The target is a DUF2087 domain-containing protein from Actinomycetota.

Target sequence: MVGAVALRWASADDLATSTGVRRRDVVRTLAPLVQAGLVTREGERYRLDEAAWRSVSQQLPQAAPPHPRIAFGMTSDEADVLGRFFTGQRLTEIPASWSKRLVVLERLALEFEPGRRYTEAEVNALLAPFHDDYASLRRHLVDEGLLDRDRGVFWRSGGRVV

Starting minibinder sequence: NPSDYELPKGIRPSKDIILWVELDKNKKATLAVLKDGKYYEKIYQFPKDSKDSVGELIIKSLILFNAFSEKIINQ

Here is the predicted structure of the unmutated complex.
């Protein structure tokens, strides 16, 4: 078996040095992972069991929670709605249901500071990280009274204060 | 690439807690917690020329995340 490439192993000391985490805490983190079969330990060395890790990842529910930054400023029930329409920090689709769309729009309105004026380009730049069709998002925000506009100038006109 | 950087991204252990760990293709780990309406984040950039395997980077990300989140969840 000379031609097989050995998987990289790491000692608790190496892991502690590279992460800046105390060795004791490294071992405490790894112990339950070893017990679950997700990490293999041989002597003082540890290695991820990539097949076991991949298997667990594929069995997780598809309805993941939203990223904490997306859920910030929203109620727990609203976070459940956001989790259905965000993958990480990106909006995968604009909800067709008005009540769910309003939750998404109220979250996006939090990106705009009350009392500040924005050009259309600045609005687009704030919305583009969330969705490719940021022009539709901008239109919805105006339609719902979360942003107001006049002659290319936008401002926050509704929504919650966090 | 999902097959190269597969971490559990988020779990919601309770109504008031969301936990998030992510490792991207640029070897950047994003660690985030929402607890009781408060947001906490830490970004850790592994050296881009690191010779660590994907598995080593996943283990290190989990170690960093546990250290980060434990202080927040317990206090």
């Amino acid at each position: 078996m000379v031609g097989a490439v050995a998987l990289r192993w790491a000692s608790a000391d190496d892991l502690a040095t590279s992460t800046g985490v105390r060795r004791r805490d490294v071992v405490r983190t790894l112990a339950p992972l070893v017990q679950a079969g997700l990490v293999t330990r041989e002597g003082e060395r540890y290695r991820l069991d990539e097949a076991a890790w991949r298997s667990v990842s594929q069995q997780l529910p598809q309805a993941a929670p939203p990223h904490p930054r997306i859920a910030f400023g929203m109620t727990s029930d609203e976070a459940d709605v956001l989790g259905r329409f965000f993958t990480g920090q990106r909006l995968t689709e604009i909800p067709a249901s008005w009540s769910k769309r309003l939750v998404v729009l109220e979250r996006l309105a939090l990106e705009f500071e009350p009392g500040r004026r924005y050009t259309e380009a600045e609005v687009n730049a704030l919305l583009a990280p969330f969705h490719d069709d940021y022009a539709s998002l901008r239109r919805h925000l105006v339609d719902e009274g979360l942003l107001d506009r006049d002659r290319g100038v936008f401002w926050r006109s509704g929504g919650r204060v966090v | 690439n999902p097959s190269d950087y597969e971490l559990p991204k988020g779990i919601r252990p309770s109504k008031d807690i969301i936990l998030w760990v992510e490792l991207d293709k640029n070897k950047k780990a994003t660690l985030a917690v929402l607890k009781d309406g408060k947001y906490y984040e830490k970004i850790y950039q592994f050296p881009k020329d690191s010779k660590d395997s994907v598995g080593e980077l996943i283990i290190k990300s989990l170690i960093l995340f546990n250290a980060f989140s434990e202080k927040i969840i317990n206090q």

All structures and outcomes here are computed predictions, and none has been confirmed by experiment.

## Mutant 1: Asn66Asp

Predicted binding under Asn66Asp is preserved. On the binder's helix, Asn66 rests against target Thr29 and hydrogen-bonds to it. Aspartate has nearly the same shape and does both jobs, apparently at no cost from its charge. The starting sequence remains the working design.

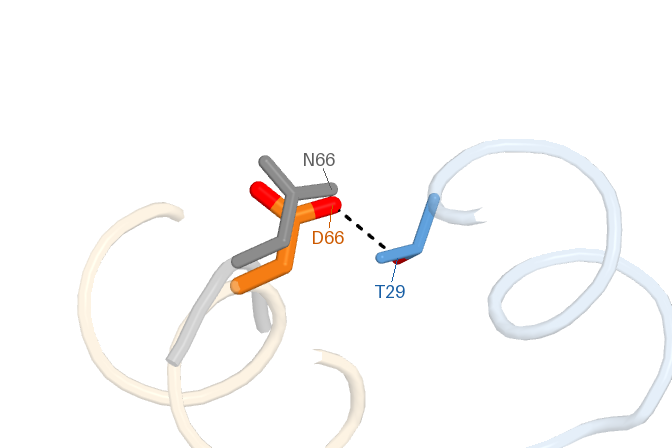
Asn66Asp beside target Thr29, with the old side chain gray, the new one orange and target residues blue. Each close-up shows one of several predicted models, with close polar atoms joined by dashes; the text follows the consensus of the predictions, so the two can differ.

## Mutant 2: Leu64Lys

Modelled affinity following Leu64Lys turns out lower. Leu64, also on the helix, lies against target Thr19, while the lysine version cannot be placed reliably on the target. A flexible, charged side chain is probably a poorer cover for this spot than leucine. The swap is dropped.

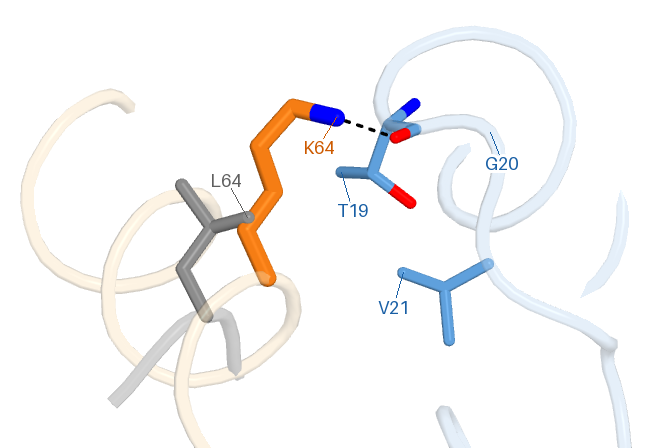
Leu64Lys with target Thr19, Gly20 and Val21.

## Mutant 3: Asp52Gln and Ile59Asp

With Asp52Gln and Ile59Asp together, expected binding is far weaker than the working design's. The binder's loop residue Asp52 only grazes target Arg8, whereas its helix residue Ile59 nestles among target Leu15, Arg47 and Leu48. The mutant has no dependable docked structure. Burying a carboxylate between leucines is the likelier problem, though neither swap is tested alone. Both are discarded.

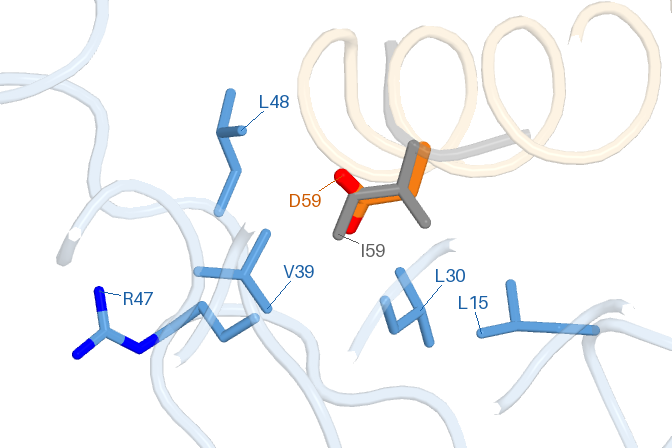
Ile59Asp, laid onto the earlier design's pose, with target Leu15, Leu30, Val39, Arg47 and Leu48.

## Mutant 4: Ile58Gln

Ile58Gln comes out weaker than the working design in predicted binding. From the helix, Ile58 touches target Leu48 and Trp53, and glutamine holds on to only the tryptophan. Binder Ile63 also loses target Leu30. A new salt bridge from binder Lys15 to target Asp77 does not compensate, which suggests that position 58 needs hydrophobic bulk. Isoleucine stays.

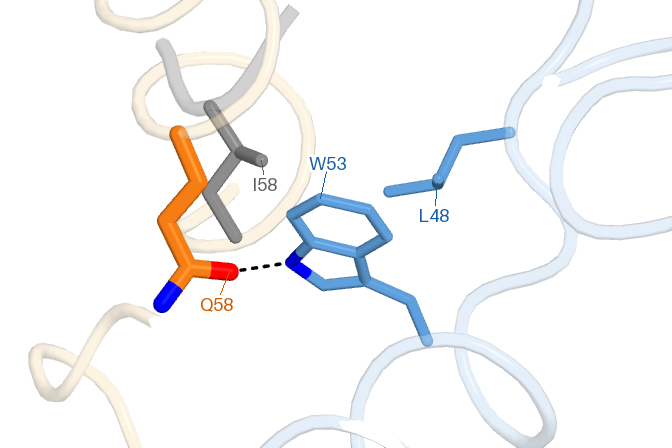
Ile58Gln with target Leu48 and Trp53.

## Mutant 5: Ile11Met and Glu56Arg

Computed binding under Ile11Met and Glu56Arg is improved. Binder position 11, in the first strand, just brushes target Pro65 with either side chain. On the helix, Glu56 has a salt bridge to target Arg8. Arginine gives that up, but still lies against Arg8, adds contact with target Leu7 and hydrogen-bonds to the backbone of target Leu7 and Trp9.

That broader contact plausibly outweighs the lost charge pair, although the two swaps are not separated here. The double mutant becomes the working design.

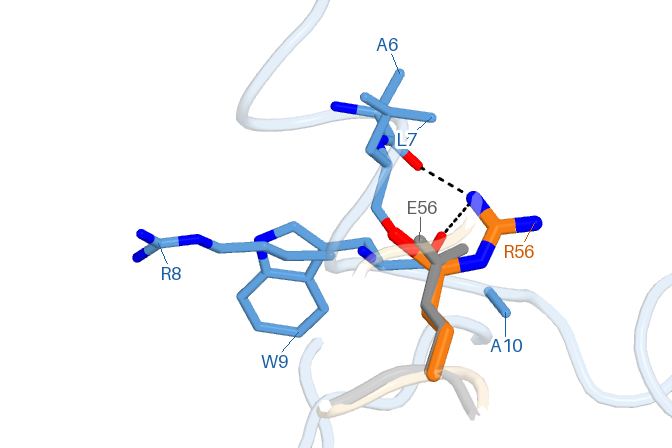
Glu56Arg with target Ala6, Leu7, Arg8, Trp9 and Ala10.

## Mutant 6: Asn66Lys

Predicted affinity following Asn66Lys is essentially unchanged. Lysine still leans on target Thr29 but lacks asparagine's hydrogen bond, so that bond seems to contribute little. The working design keeps Asn66.

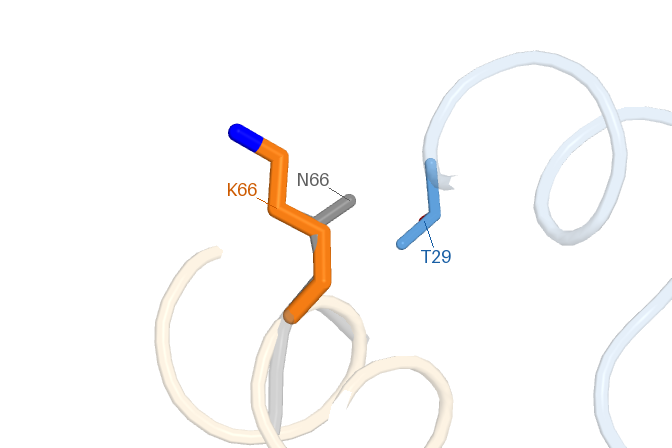
Asn66Lys beside target Thr29.

## Mutant 7: Lys15Arg, Tyr44Arg and Leu62Met

The mutant combining Lys15Arg, Tyr44Arg and Leu62Met is predicted to bind far more weakly than the working design. Beforehand, the binder's loop residue Lys15 touches target Ser76 and hydrogen-bonds to it through backbone, its strand residue Tyr44 hydrogen-bonds to the backbone of target Ser18, and its helix residue Leu62 sits against target Trp53.

Afterwards, no trustworthy binding mode emerges. With three separate contact points altered at once, the blame cannot be assigned, and none of the swaps is kept.

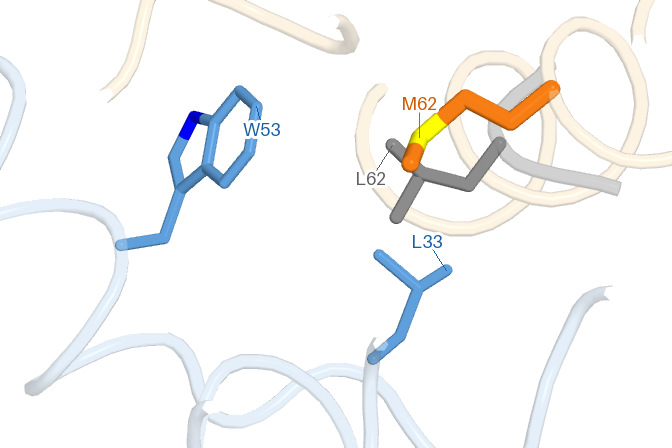
Leu62Met with target Leu33 and Trp53.

## Mutant 8: Glu6Tyr, Met11Ile and Asn66Asp

Against the working design, Glu6Tyr with Met11Ile and Asn66Asp gives stronger modelled binding. Binder position 6, in the first strand, has no lasting target contact before or after. The restored Ile11 skims target Pro65 as methionine does, and Asp66 keeps the contact and hydrogen bond with target Thr29.

These contacts do not explain the gain. All three swaps go forward, which also shows that Met11 is dispensable.

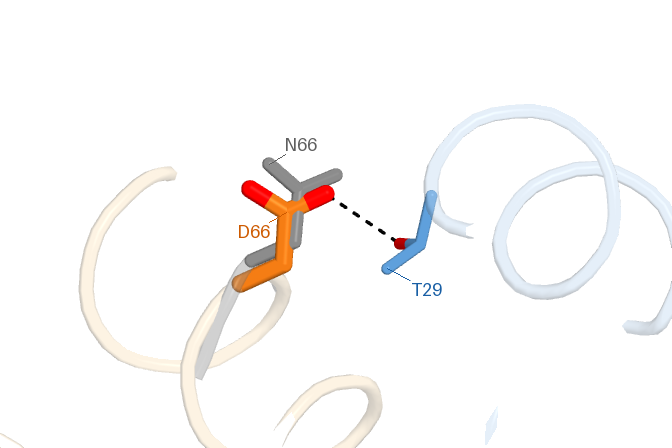
Asn66Asp beside target Thr29.

## Mutant 9: Trp20Glu and Leu34Met

Predicted binding under Trp20Glu and Leu34Met is severely impaired. Both positions are on binder strands. Trp20 covers target Pro66, His67, Pro68 and Gly88, while Leu34 meets target Pro68, Ala71 and Phe72.

In the mutant the binder shifts, leaving Glu20 at target Ala96 and Ser97 and Met34 just within reach of target Arg101. Binder Arg12 loses its hold on target Pro65, Ser76 and Asp80, and a new salt bridge from binder Glu22 to target Lys100 is no rescue. Proline rings pair well with aromatic faces, so losing tryptophan is the main suspect, though Leu34Met may contribute. Neither swap is retained.

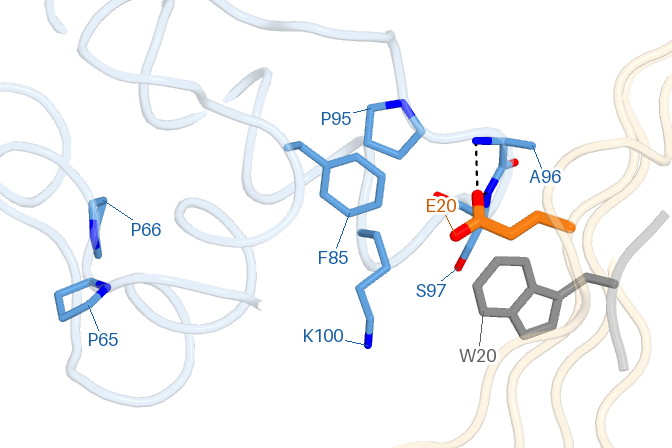
Trp20Glu with target Pro65, Pro66, Phe85, Pro95, Ala96, Ser97 and Lys100.

## Mutant 10: Ile18Tyr

Expected affinity following Ile18Tyr is lower. On the same strand as Trp20, Ile18 fits against target Pro65, Pro66 and Pro68. Tyrosine keeps Pro65 but reaches toward target Ala71 and Ala79 in place of the other prolines, and binder Leu34 loses Pro68 too. The ring seems too bulky for this part of the proline patch, so Ile18 stays.

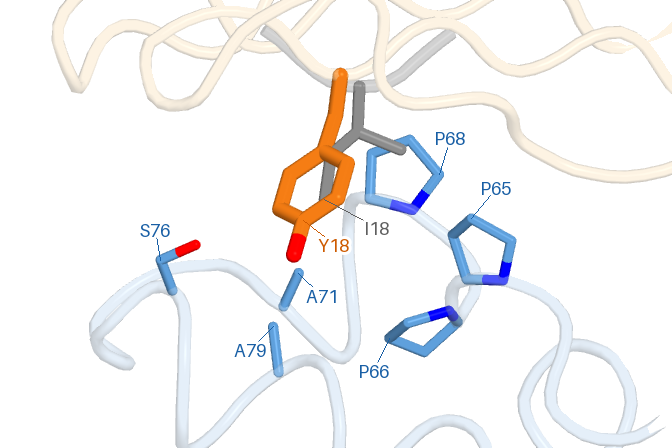
Ile18Tyr with target Pro65, Pro66, Pro68, Ala71, Ser76 and Ala79.

## Mutant 11: Leu7Lys, Leu34Arg and Ile59Phe

With Leu7Lys, Leu34Arg and Ile59Phe, computed binding falls far below the working design's. The binder's original Leu7 contacts target Trp53, its Leu34 contacts target Pro68, Ala71 and Phe72, and its Ile59 contacts target Leu15, Arg47 and Leu48.

The mutant's position on the target is too uncertain to interpret. Two swaps put charge on nonpolar surfaces and the third may crowd its site, so any of them could be responsible. All are dropped.

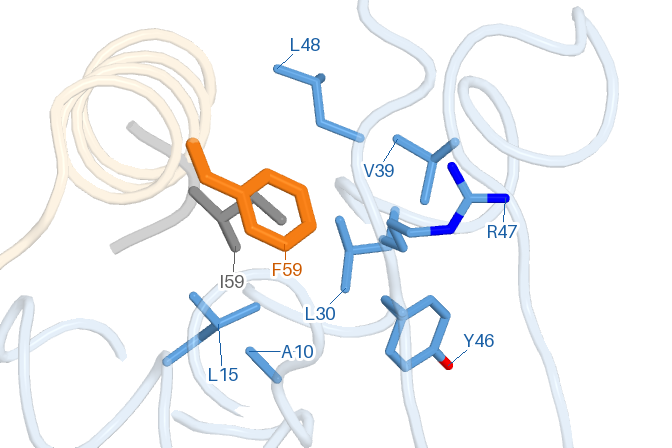
Ile59Phe with target Ala10, Leu15, Leu30, Val39, Tyr46, Arg47 and Leu48.

## Mutant 12: Trp20Ser, Arg56Thr and Leu64Lys

Set beside the working design, Trp20Ser with Arg56Thr and Leu64Lys is predicted to bind more weakly. The binder shifts again, and its Ser20 hydrogen-bonds to target Arg84 and Lys100, away from the prolines. Thr56 lacks arginine's backbone hydrogen bonds and only skims target Leu7 through Ala10 and Leu15. Lys64 still reaches target Thr19, but binder Arg12 again loses its partners.

Both shifted mutants lack Trp20, which hints that it anchors the binder, although Leu64Lys is already unfavorable alone. The working design stands.

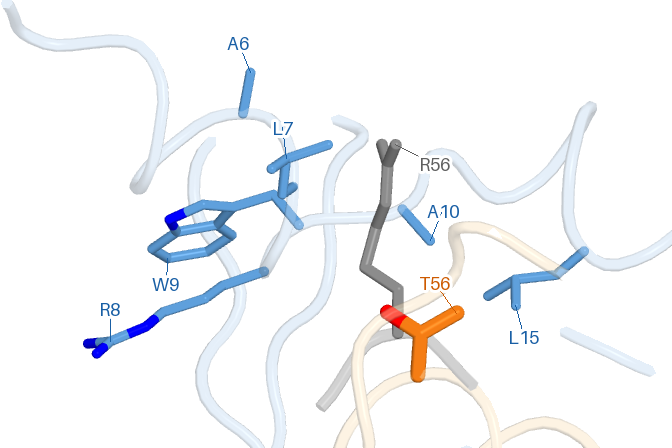
Arg56Thr with target Ala6, Leu7, Arg8, Trp9, Ala10 and Leu15.

## Mutant 13: Asp66Glu

Modelled binding under Asp66Glu is preserved. The longer glutamate touches target Thr29 without hydrogen-bonding to it, and binder Ser53 slips off target Arg8. As with lysine at this position, the hydrogen bond appears optional. Asp66 remains.

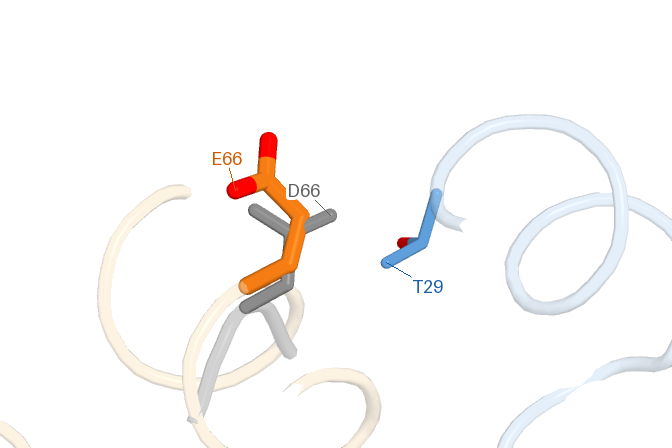
Asp66Glu beside target Thr29.

## Mutant 14: Glu70Leu

Predicted affinity following Glu70Leu turns out far lower. Glu70, on the binder's helix, makes only glancing contact with target Arg28, yet the leucine version has no reliable placement. So light a contact does not explain so large a loss. Longer-range charge attraction or an effect on the binder's fold could be involved, but both are guesses. Glutamate stays.

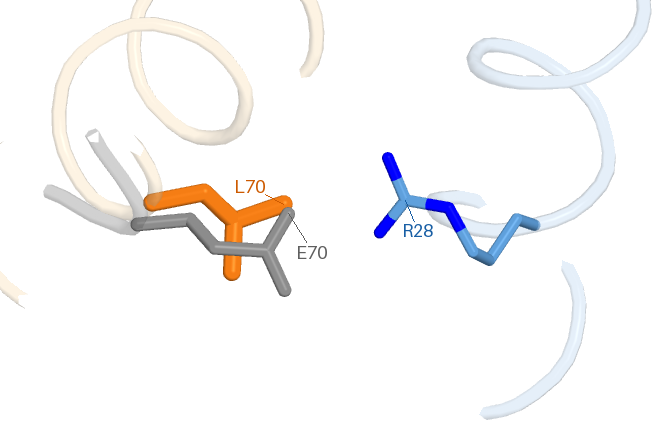
Glu70Leu near target Arg28.

## Mutant 15: Pro8Val

The Pro8Val mutant is expected to bind more strongly than the working design. Binder Pro8 touches target Trp53 in the starting complex, but by now has no consistent target contact, and neither does valine.

Binder Lys15 gains a salt bridge to target Asp77, though that also appears in the unfavorable Ile58Gln mutant. The benefit may be indirect, since valine suits a strand better than proline and restores a backbone NH. Val8 joins the working design.

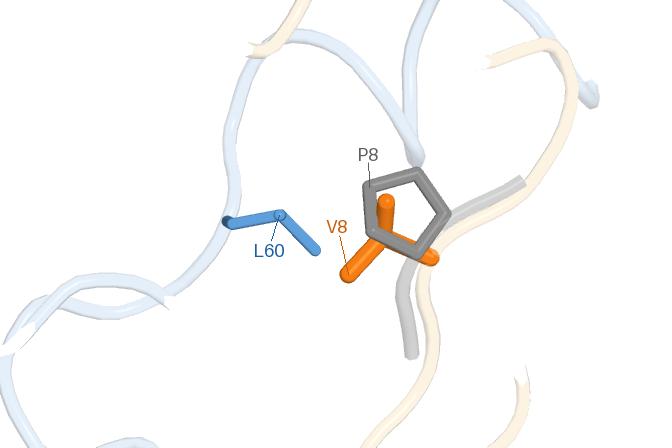
Pro8Val with target Leu60.

## Mutant 16: Arg56Val

Compared with the working design, Arg56Val is stronger in predicted binding. At this stage Arg56 hydrogen-bonds to the backbone of target Ala6, Leu7 and Trp9 and lies against target Leu7, Arg8 and Ala10. Valine keeps only the contacts with Arg8 and Ala10, while binder Lys51 picks up Leu7.

Those hydrogen bonds are evidently not essential. A compact nonpolar group may fit this stretch at less cost than a long cation beside target Arg8. The similarly sized threonine of mutant 12 is no fair comparison, given its accompanying swaps. Val56 is carried forward.

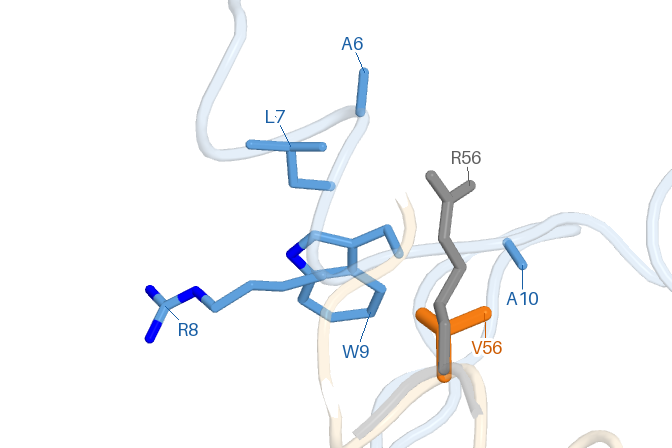
Arg56Val with target Ala6, Leu7, Arg8, Trp9 and Ala10.

## Mutant 17: Ser53Asp

Computed binding under Ser53Asp is preserved. In the loop before the binder's helix, Ser53 hydrogen-bonds to the backbone of target Leu7 and touches target Arg8. Aspartate keeps the Arg8 contact, loses the hydrogen bonds and comes close to the like-charged target Glu50. Binder Lys51 also lets go of target Leu7. The contacts do not show why these losses cost so little. Ser53 is kept.

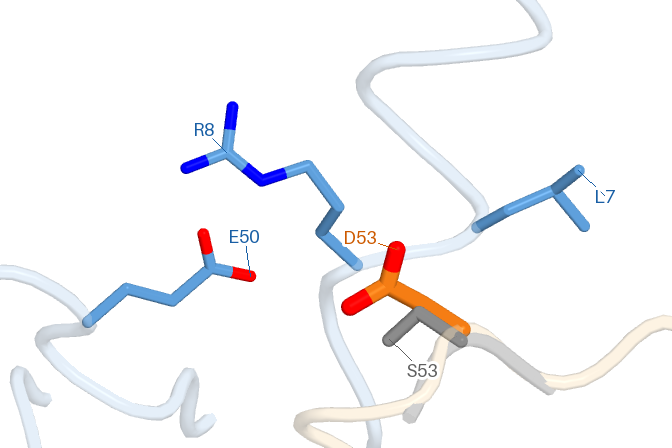
Ser53Asp with target Leu7, Arg8 and Glu50.

## What the predictions favor

The best design is mutant 16, which differs from the start by Glu6Tyr, Pro8Val, Glu56Val and Asn66Asp. Its modelled interface is confident, and its predicted binding is far stronger than the starting design's.

Final sequence: NPSDYYLVKGIRPSKDIILWVELDKNKKATLAVLKDGKYYEKIYQFPKDSKDSVGVLIIKSLILFDAFSEKIINQ

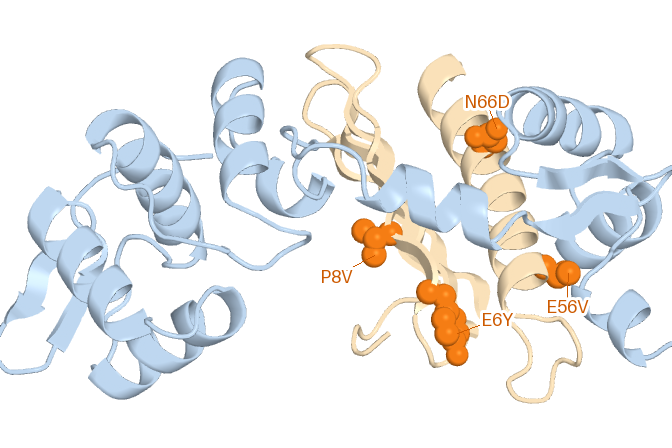
The final complex, with the target pale blue, the binder pale orange and the side chains that differ from the start as orange spheres.

The predictions favor a binder that covers two largely nonpolar surfaces. On the helix side, binder Ile58 and Leu62, joined by Leu7 from the first strand, meet target Trp53. Binder Ile59 and Ile63 gather around target Leu15, and binder Leu64 covers target Thr19. On the strand side, binder Ile18, Trp20, Leu34 and Tyr39 cover the target's proline-rich stretch from Pro65 to Phe72, with a compact aliphatic residue preferred at 18 and probably a large aromatic at 20.

Around these patches, the favored binding mode retains the salt bridge from binder Arg12 to target Asp80 and the hydrogen bonds from binder Tyr44 and Lys60 to target Ser18, though none is tested alone. Valine is favored at binder position 56 and, probably indirectly, at 8. Position 66 accepts all the polar and charged residues tried, and 53 takes serine or aspartate.

The swaps to avoid are those that put polar or charged groups on the nonpolar patches, as at binder positions 58 and 64 and probably 20 and 59, or extra bulk at 18. Binder Glu70 is also best left in place, however marginal its contact looks.